Interviewer: The target is the GrdX protein from Facklamia hominis.

Target sequence: MQIITNNPMVKEKIKSCPVEFIDGTYADVFKETKRLVVEERLVILTHPLSGSIKPNETYYKSILITTTQLQQIDMESLDLIDNALDVYEKFNKNRKTPQWTPQILEDFADIDLDLIENALSRIRFSPELRFK

Starting minibinder: SPLDWPEMLEGIHAQKTATSARNAYRRYMKDYDLSDGQQDILRAIYKRYERWLKAQGLDSDDDQ

Modelled complex:
Amino acid sequence: MQIITNNPMVKEKIKSCPVEFIDGTYADVFKETKRLVVEERLVILTHPLSGSIKPNETYYKSILITTTQLQQIDMESLDLIDNALDVYEKFNKNRKTPQWTPQILEDFADIDLDLIENALSRIRFSPELRFK
Amino acid sequence: SPLDWPEMLEGIHAQKTATSARNAYRRYMKDYDLSDGQQDILRAIYKRYERWLKAQGLDSDDDQ
């Protein structure tokens, strides 16, 4: 398993699996994840729009994916990431992410870290729970 | 005039004690029609800040 993220707190604090850090936007995380699904046939393990947090409220996103390739593209992963990009576009077009203070940005980074840490723990304990 | 969503989050960090942070959190949850995502965000930010305030010994207004 590996994490694709733009969250510097995830890059710094997660030592239990490989982390690919994207120095970019929330959307850049989705685009790299799609590239890995299509080009490297990797599988998405956490819903790209997991939780109740809307994509236009935070700058940070972390996604857990496999490191082992399939023989063919995983169509469920492709449908998940394509839908996530469509939803992100609609939210970003209608409302911009607020200009958060540095303190609030750090809070959002910590929320994202907590979400991905919980997903790592859940999936390692019960791999069948990967979308929860 | 009512607070907007960014002002509520900033309002949590404006509190000087864990007690006042809790009171602000409860007031925002009661007085505003927040989405489920907004409620989750507000709770996470309040809990993180409350822990920090308690670690600084700032539990109540009397501790200032």
């Amino acid at each position: 398993m590996q994490i694709i993220t733009n969250n510097p707190m995830v890059k710094e604090k997660i030592k239990s699996c490989p982390v690919e850090f994207i120095d970019g936007t929330y959307a850049d995380v989705f685009k790299e994840t799609k590239r890995l699904v299509v080009e490297e046939r990797l599988v998405i393990l956490t819903h790209p729009l997991s939780g109740s947090i809307k994509p236009n409220e935070t700058y940070y996103k972390s996604i857990l994916i496999t490191t082992t390739q399939l023989q063919q593209i995983d169509m469920e992963s492709l449908d998940l990431i394509d839908n996530a990009l469509d939803v992100y576009e609609k939210f970003n077009k209608n409302r911009k992410t607020p200009q958060w203070t540095p303190q609030i940005l750090e809070d959002f980074a910590d929320i994202d870290l907590d979400l991905i840490e919980n997903a790592l723990s859940r999936i390692r304990f019960s791999p069948e729970l990967r979308f929860k | 005039s009512p607070l907007d969503w960014p002002e509520m989050l900033e309002g949590i960090h404006a509190q000087k004690t864990a007690t006042s942070a809790r009171n602000a959190y409860r007031r925002y949850m009661k007085d505003y029609d927040l989405s489920d995502g907004q409620q989750d965000i507000l709770r996470a930010i309040y809990k993180r800040y409350e822990r920090w305030l308690k670690a600084q010994g700032l539990d109540s207004d009397d501790d200032q």

Designer: Every structure and binding outcome here is a computed prediction, not a measurement.

Interviewer: The first design changes the binder's isoleucine 41 to alanine and isoleucine 45 to arginine. What do they touch?

Designer: Both sit in helix 3, Ile41 against the target's Ile53, Glu57 and Phe108, and Ile45 against its Asp107. The design is predicted to bind far worse, with no reliable pose. Alanine probably leaves a hydrophobic patch uncovered, though the bulky arginine could also be responsible.

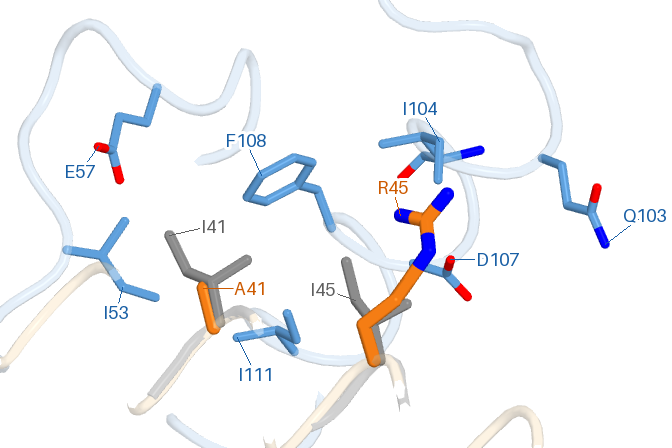
Isoleucine 41 to alanine and isoleucine 45 to arginine, overlaid on the parent's pose near Ile53, Asp107 and Phe108, with old side chains gray, new ones orange and target residues blue. In every panel, a dashed line is a polar contact in that particular model; a bond that most other predictions lack is treated as absent in the text.

Interviewer: What about glutamate 10 to tyrosine, in helix 1?

Designer: Glu10 only grazes the target's Thr101 and Ile104. Even so, the predicted effect is strongly negative, and the binder has no dependable placement. Such light contacts don't explain that, but the ring may be too bulky for this edge.

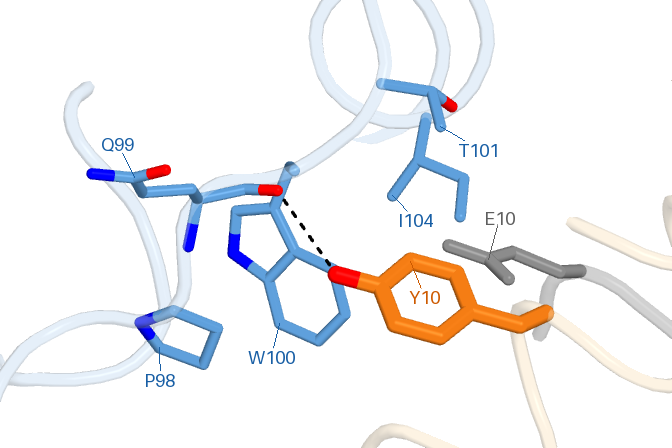
Glutamate 10 to tyrosine, near the target's Trp100, Thr101 and Ile104.

Interviewer: And leucine 9 to proline with glycine 37 to methionine?

Designer: Leu9, in helix 1, rests on the target's Trp100, Ile104 and Phe108, while Gly37, in helix 3, brushes Ser52 and Ile53. The pair is predicted to weaken binding. The binder adopts a different pose, with Pro9 on the target's His47 and Leu49, and Met37 on Pro98. Proline tends to disrupt helices and methionine adds bulk, so either could dislodge it.

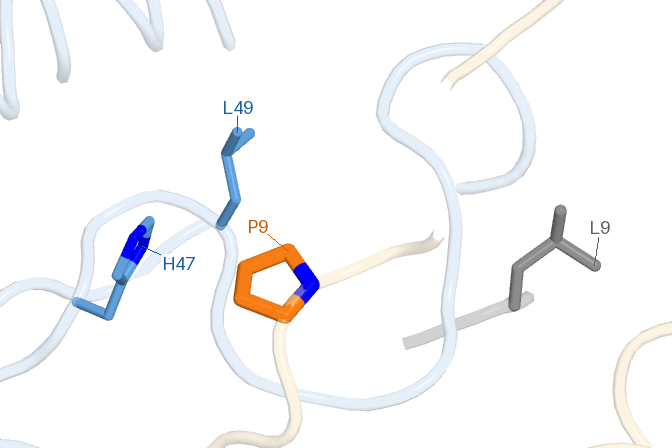
Leucine 9 to proline beside the target's His47 and Leu49, with the parent overlaid on the new pose.

Interviewer: Suppose leucine 9 goes to arginine, and arginine 48 to asparagine.

Designer: Leu9 covers that hydrophobic cluster, and Arg48, in helix 3, forms salt bridges with the target's Glu106, Asp107 and Asp110. These mutations are expected to reduce affinity sharply, and no convincing complex emerges. One would put charge on a greasy surface and the other removes charge from an acidic one, so both are plausible causes.

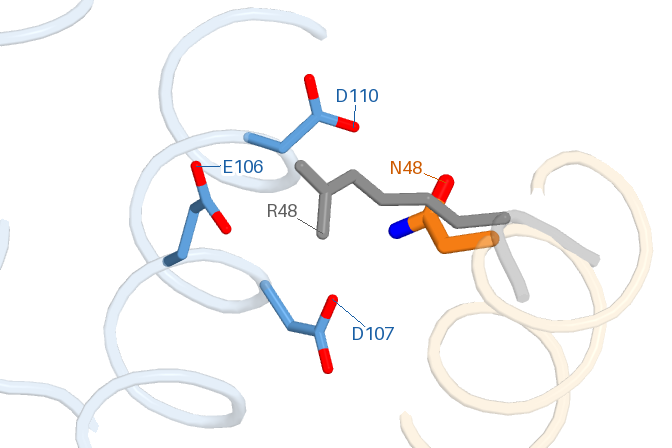
Arginine 48 to asparagine, overlaid on the parent's pose beside the target's Glu106, Asp107 and Asp110.

Interviewer: How does isoleucine 41 to methionine fare alone?

Designer: Ile41 nestles among the target's Ile53, Glu57 and Phe108. With methionine, the design is predicted to bind much worse, and its position becomes uncertain. Both residues are hydrophobic, so I infer that shape matters: a long, flexible chain may not replace a compact, branched one.

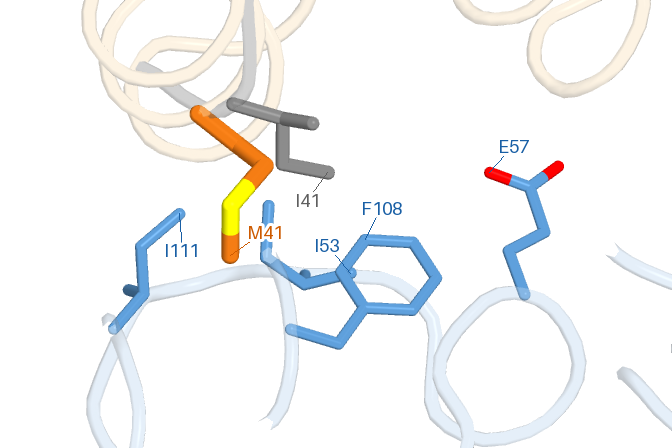
Isoleucine 41 to methionine, among the target's Ile53, Glu57, Phe108 and Ile111.

Interviewer: What happens with proline 6 to lysine?

Designer: Pro6, early in helix 1, lies against the target's Pro98 and Trp100. Predicted binding is essentially unchanged, and the parent stays. Lys6 keeps the Trp100 contact but not Pro98, and the binder's His13 slips off the target's Ile104. Lysine's hydrocarbon stem can probably stand in for the proline ring.

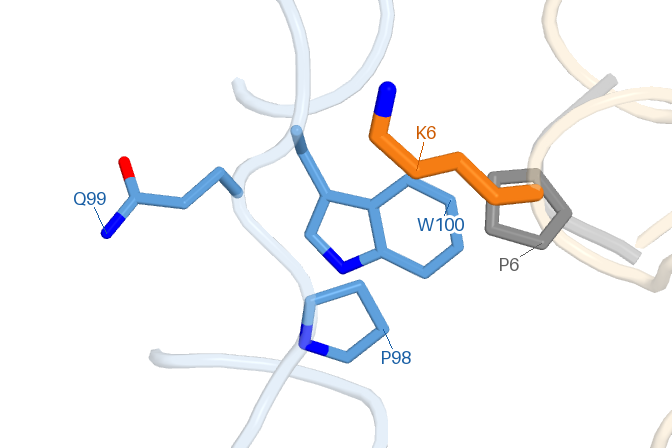
Proline 6 to lysine, near the target's Pro98, Gln99 and Trp100.

Interviewer: Next come glutamine 38 to aspartate and isoleucine 41 to leucine.

Designer: Gln38, in helix 3, skims the target's Glu57, which Ile41 also contacts along with Ile53 and Phe108. The predicted effect is heavily negative. The pose shifts, putting Leu41 on the target's Asp110, Ile111 and Asp114, and Asp38 near the like charge of Asp114.

In helix 1, Trp5 gains the target's Ile53 and Ile111, and Pro6 trades Pro98 for Glu57. Leu9 leaves Trp100, and His13 loses its hydrogen bond to Gln103. Charge repulsion, leucine's different branching, or both could be at work.

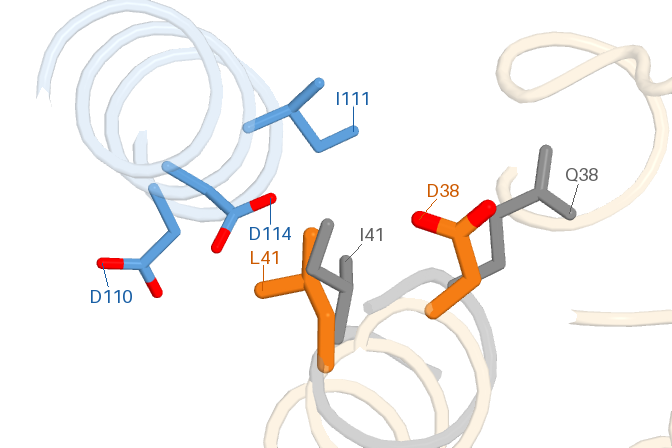
Isoleucine 41 to leucine and glutamine 38 to aspartate near the target's Asp110, Ile111 and Asp114, with the parent overlaid on the new pose.

Interviewer: What of tyrosine 49 to arginine with glutamine 56 to asparagine?

Designer: Both are in helix 3, where Tyr49 just reaches the target's Gln103 and Gln56 has no lasting contact. This design is predicted to bind worse. Neither new residue holds on to the target, so the contacts explain little. Perhaps the tyrosine supports the binder's own fold.

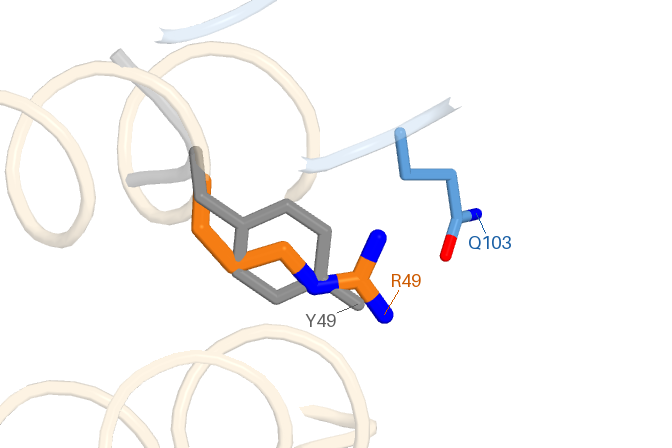
Tyrosine 49 to arginine, near the target's Gln103.

Interviewer: And leucine 9 to threonine by itself?

Designer: Leu9 spans the target's Trp100, Ile104 and Phe108. Threonine is predicted to weaken binding greatly, leaving no trustworthy pose. Here the loss belongs to position 9 alone. A shorter, more polar side chain presumably cannot cover the cluster as leucine does.

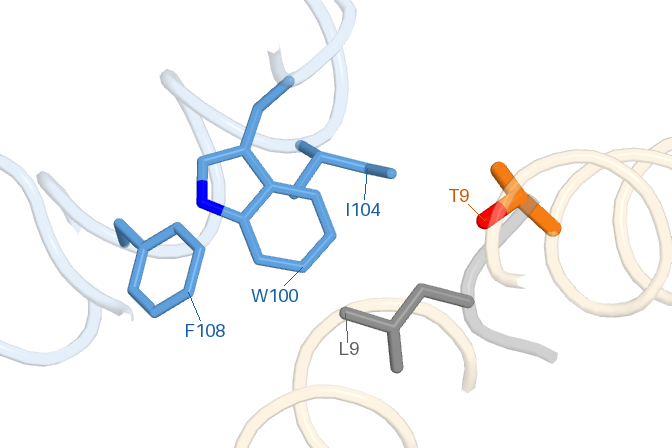
Leucine 9 to threonine, facing the target's Trp100, Ile104 and Phe108.

Interviewer: Take glycine 37 to isoleucine together with isoleucine 41 to threonine.

Designer: Gly37 sits lightly by the target's Ser52 and Ile53, a helical turn from Ile41 on Ile53, Glu57 and Phe108. A steep drop in affinity is expected, and the binder finds no settled position. Isoleucine may crowd the target's loop, while threonine would bring a hydroxyl to a largely nonpolar spot. I can't separate the two.

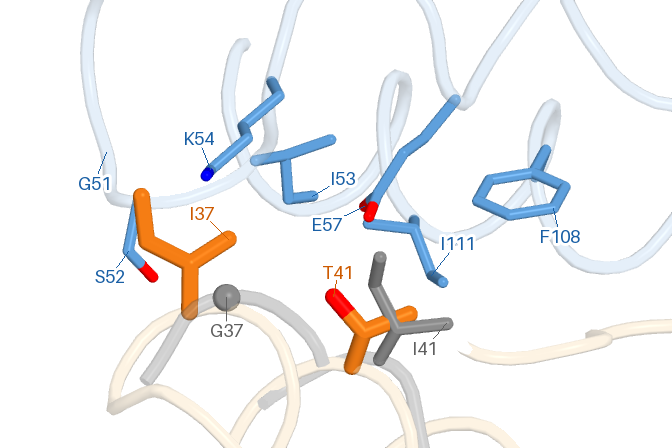
Isoleucine 41 to threonine and glycine 37 to isoleucine, overlaid on the parent's pose near the target's Ser52, Ile53, Glu57 and Phe108.

Interviewer: How about tryptophan 5 to methionine and leucine 9 to tyrosine?

Designer: Trp5, in helix 1, makes glancing contact with the target's Glu57 and Trp100, next to Leu9 on Trp100, Ile104 and Phe108. Together the mutations are predicted to weaken binding severely, with no credible pose. Tyrosine may be too large and polar for leucine's place, although losing the tryptophan could also matter.

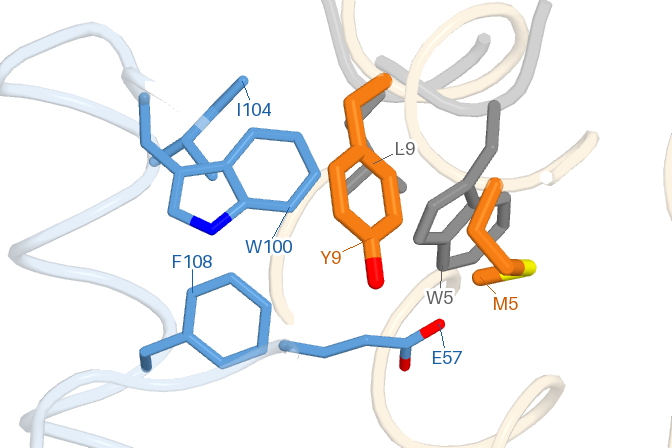
Leucine 9 to tyrosine and tryptophan 5 to methionine, near the target's Glu57, Trp100, Ile104 and Phe108.

Interviewer: What does glycine 37 to leucine do alone?

Designer: Gly37 has only faint contact with the target's Ser52 and Ile53. The design is predicted to bind far worse and cannot be placed with confidence. Glycine probably leaves room for that loop to approach, which would also fit the predicted losses in the designs carrying methionine or isoleucine here.

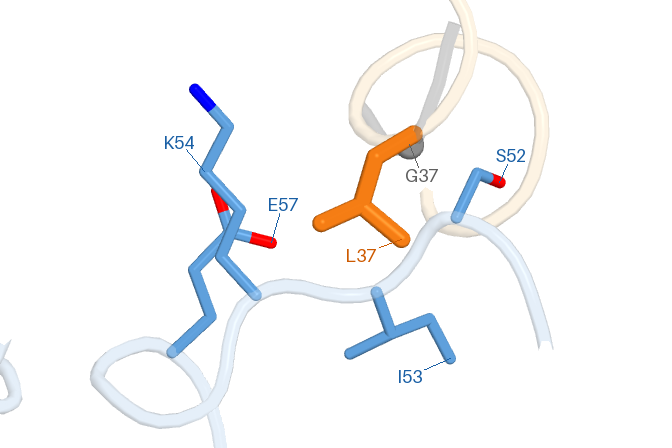
Glycine 37 to leucine, overlaid on the parent's pose by the target's Ser52, Ile53, Lys54 and Glu57.

Interviewer: And aspartate 4 to threonine?

Designer: Asp4 lies in the loop before helix 1 and has no persistent contact with the target. The mutation is expected to enhance affinity, so this design becomes the parent. Thr4 makes no steady contact either, and the binder's His13 loses its packing against the target's Ile104, so the contacts don't account for the gain. Shedding a negative charge might help against an acidic site.

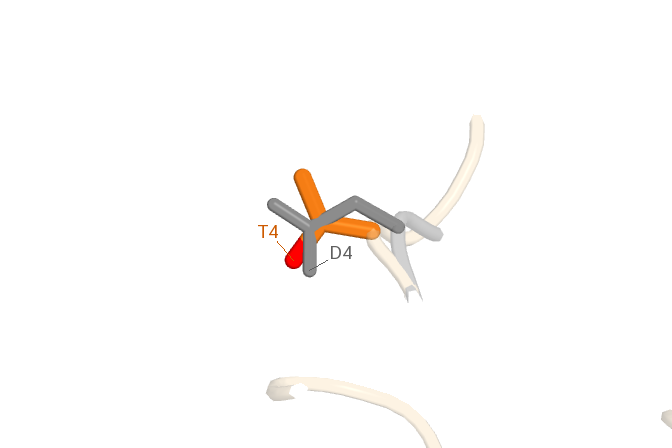
Aspartate 4 to threonine, with no target residue close enough to be drawn.

Interviewer: On that parent, what about tyrosine 32 to glutamine and isoleucine 45 to valine?

Designer: Tyr32 is in a loop with no regular target contact, and Ile45 leans on the target's Asp107. The predicted effect is positive, and both mutations join Thr4 in the new parent.

Gln32 stays clear of the target, and Val45 keeps the Asp107 contact. The target's Glu57 gains a hydrogen bond from the binder's Ser35, another to its backbone from Trp5, and packing from Gln38. The binder may settle more closely around Glu57, but neither mutation can be credited individually.

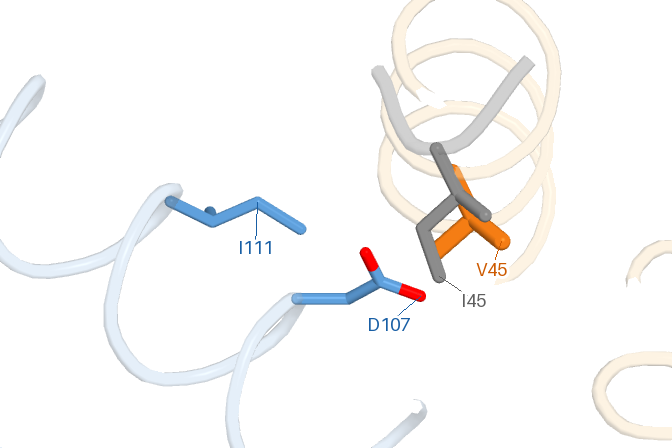
Isoleucine 45 to valine, beside the target's Asp107 and Ile111.

Interviewer: Now glutamate 10 to tyrosine returns, with serine 20 to alanine.

Designer: In this parent Glu10 rests on the target's Thr101, while Ser20, in helix 2, has no stable contact. The design is predicted to bind much worse, without a well-defined pose. Tyrosine is the likelier cause, since it brings a similar predicted loss alone in the starting design.

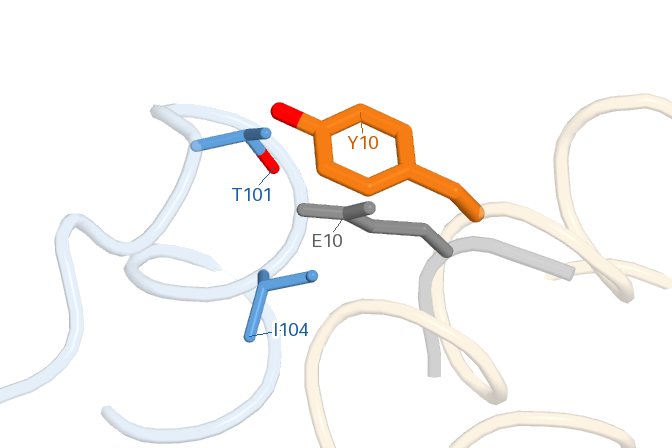
Glutamate 10 to tyrosine, overlaid on the parent's pose near the target's Thr101 and Ile104.

Interviewer: And proline 6 to leucine with leucine 9 to glutamine?

Designer: Pro6 meets the target's Pro98 and Trp100, and Leu9 its Trp100, Ile104 and Phe108. The pair is expected to reduce affinity drastically, and the pose is unresolved. I suspect the polar glutamine, because position 6 tolerates lysine whereas every design replacing Leu9 is predicted to bind worse. Still, leucine at 6 is never tested alone.

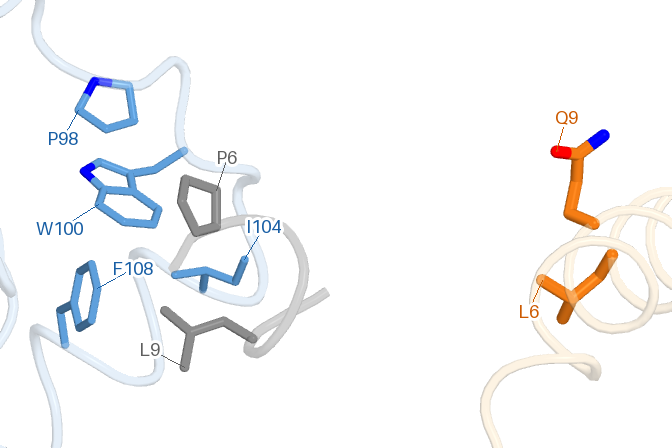
Proline 6 to leucine and leucine 9 to glutamine, overlaid on the parent's pose near the target's Pro98, Trp100, Ile104 and Phe108.

Interviewer: Which design is best overall?

Designer: The one carrying aspartate 4 to threonine, tyrosine 32 to glutamine and isoleucine 45 to valine. It is predicted to bind far better than the start, with a confidently modelled interface.

Final sequence: SPLTWPEMLEGIHAQKTATSARNAYRRYMKDQDLSDGQQDILRAVYKRYERWLKAQGLDSDDDQ

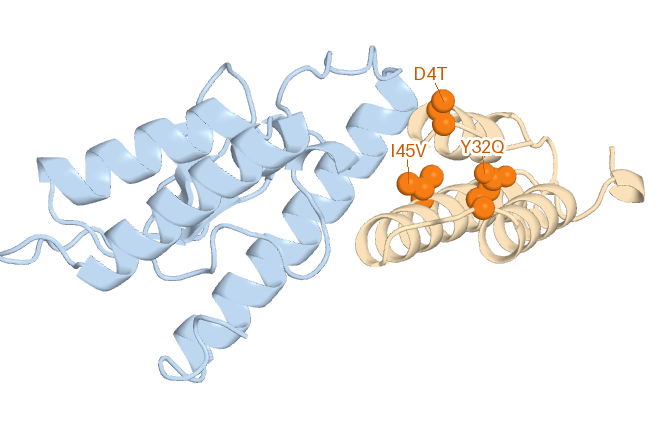
The whole final complex, with the target pale blue, the binder pale orange and side chains that differ from the start as orange spheres.

Interviewer: So what does this target want from a binder?

Designer: The predictions favor branched hydrophobic anchors: Leu9 on the target's Trp100, Ile104 and Phe108, and Ile41 on its Ile53, Glu57 and Phe108. The binder's Pro6 covers Pro98 and Trp100, though lysine also serves, while the small Ala44 and Val45 fit against Ile111 and Asp107.

Around that core, the favored design has polar partners. Its Arg48 offers positive charge to the target's Glu106, Asp107 and Asp110. Its His13 hydrogen-bonds to Asp107, Asp40 to Ser52, and Trp5 and Ser35 to Glu57.

The predicted gains come from changes outside the anchors, including a neutral threonine at position 4. The predictions argue against bulk at Gly37, tyrosine at position 10, and replacing Leu9 or Ile41, where even hydrophobic methionine at 41 fares poorly.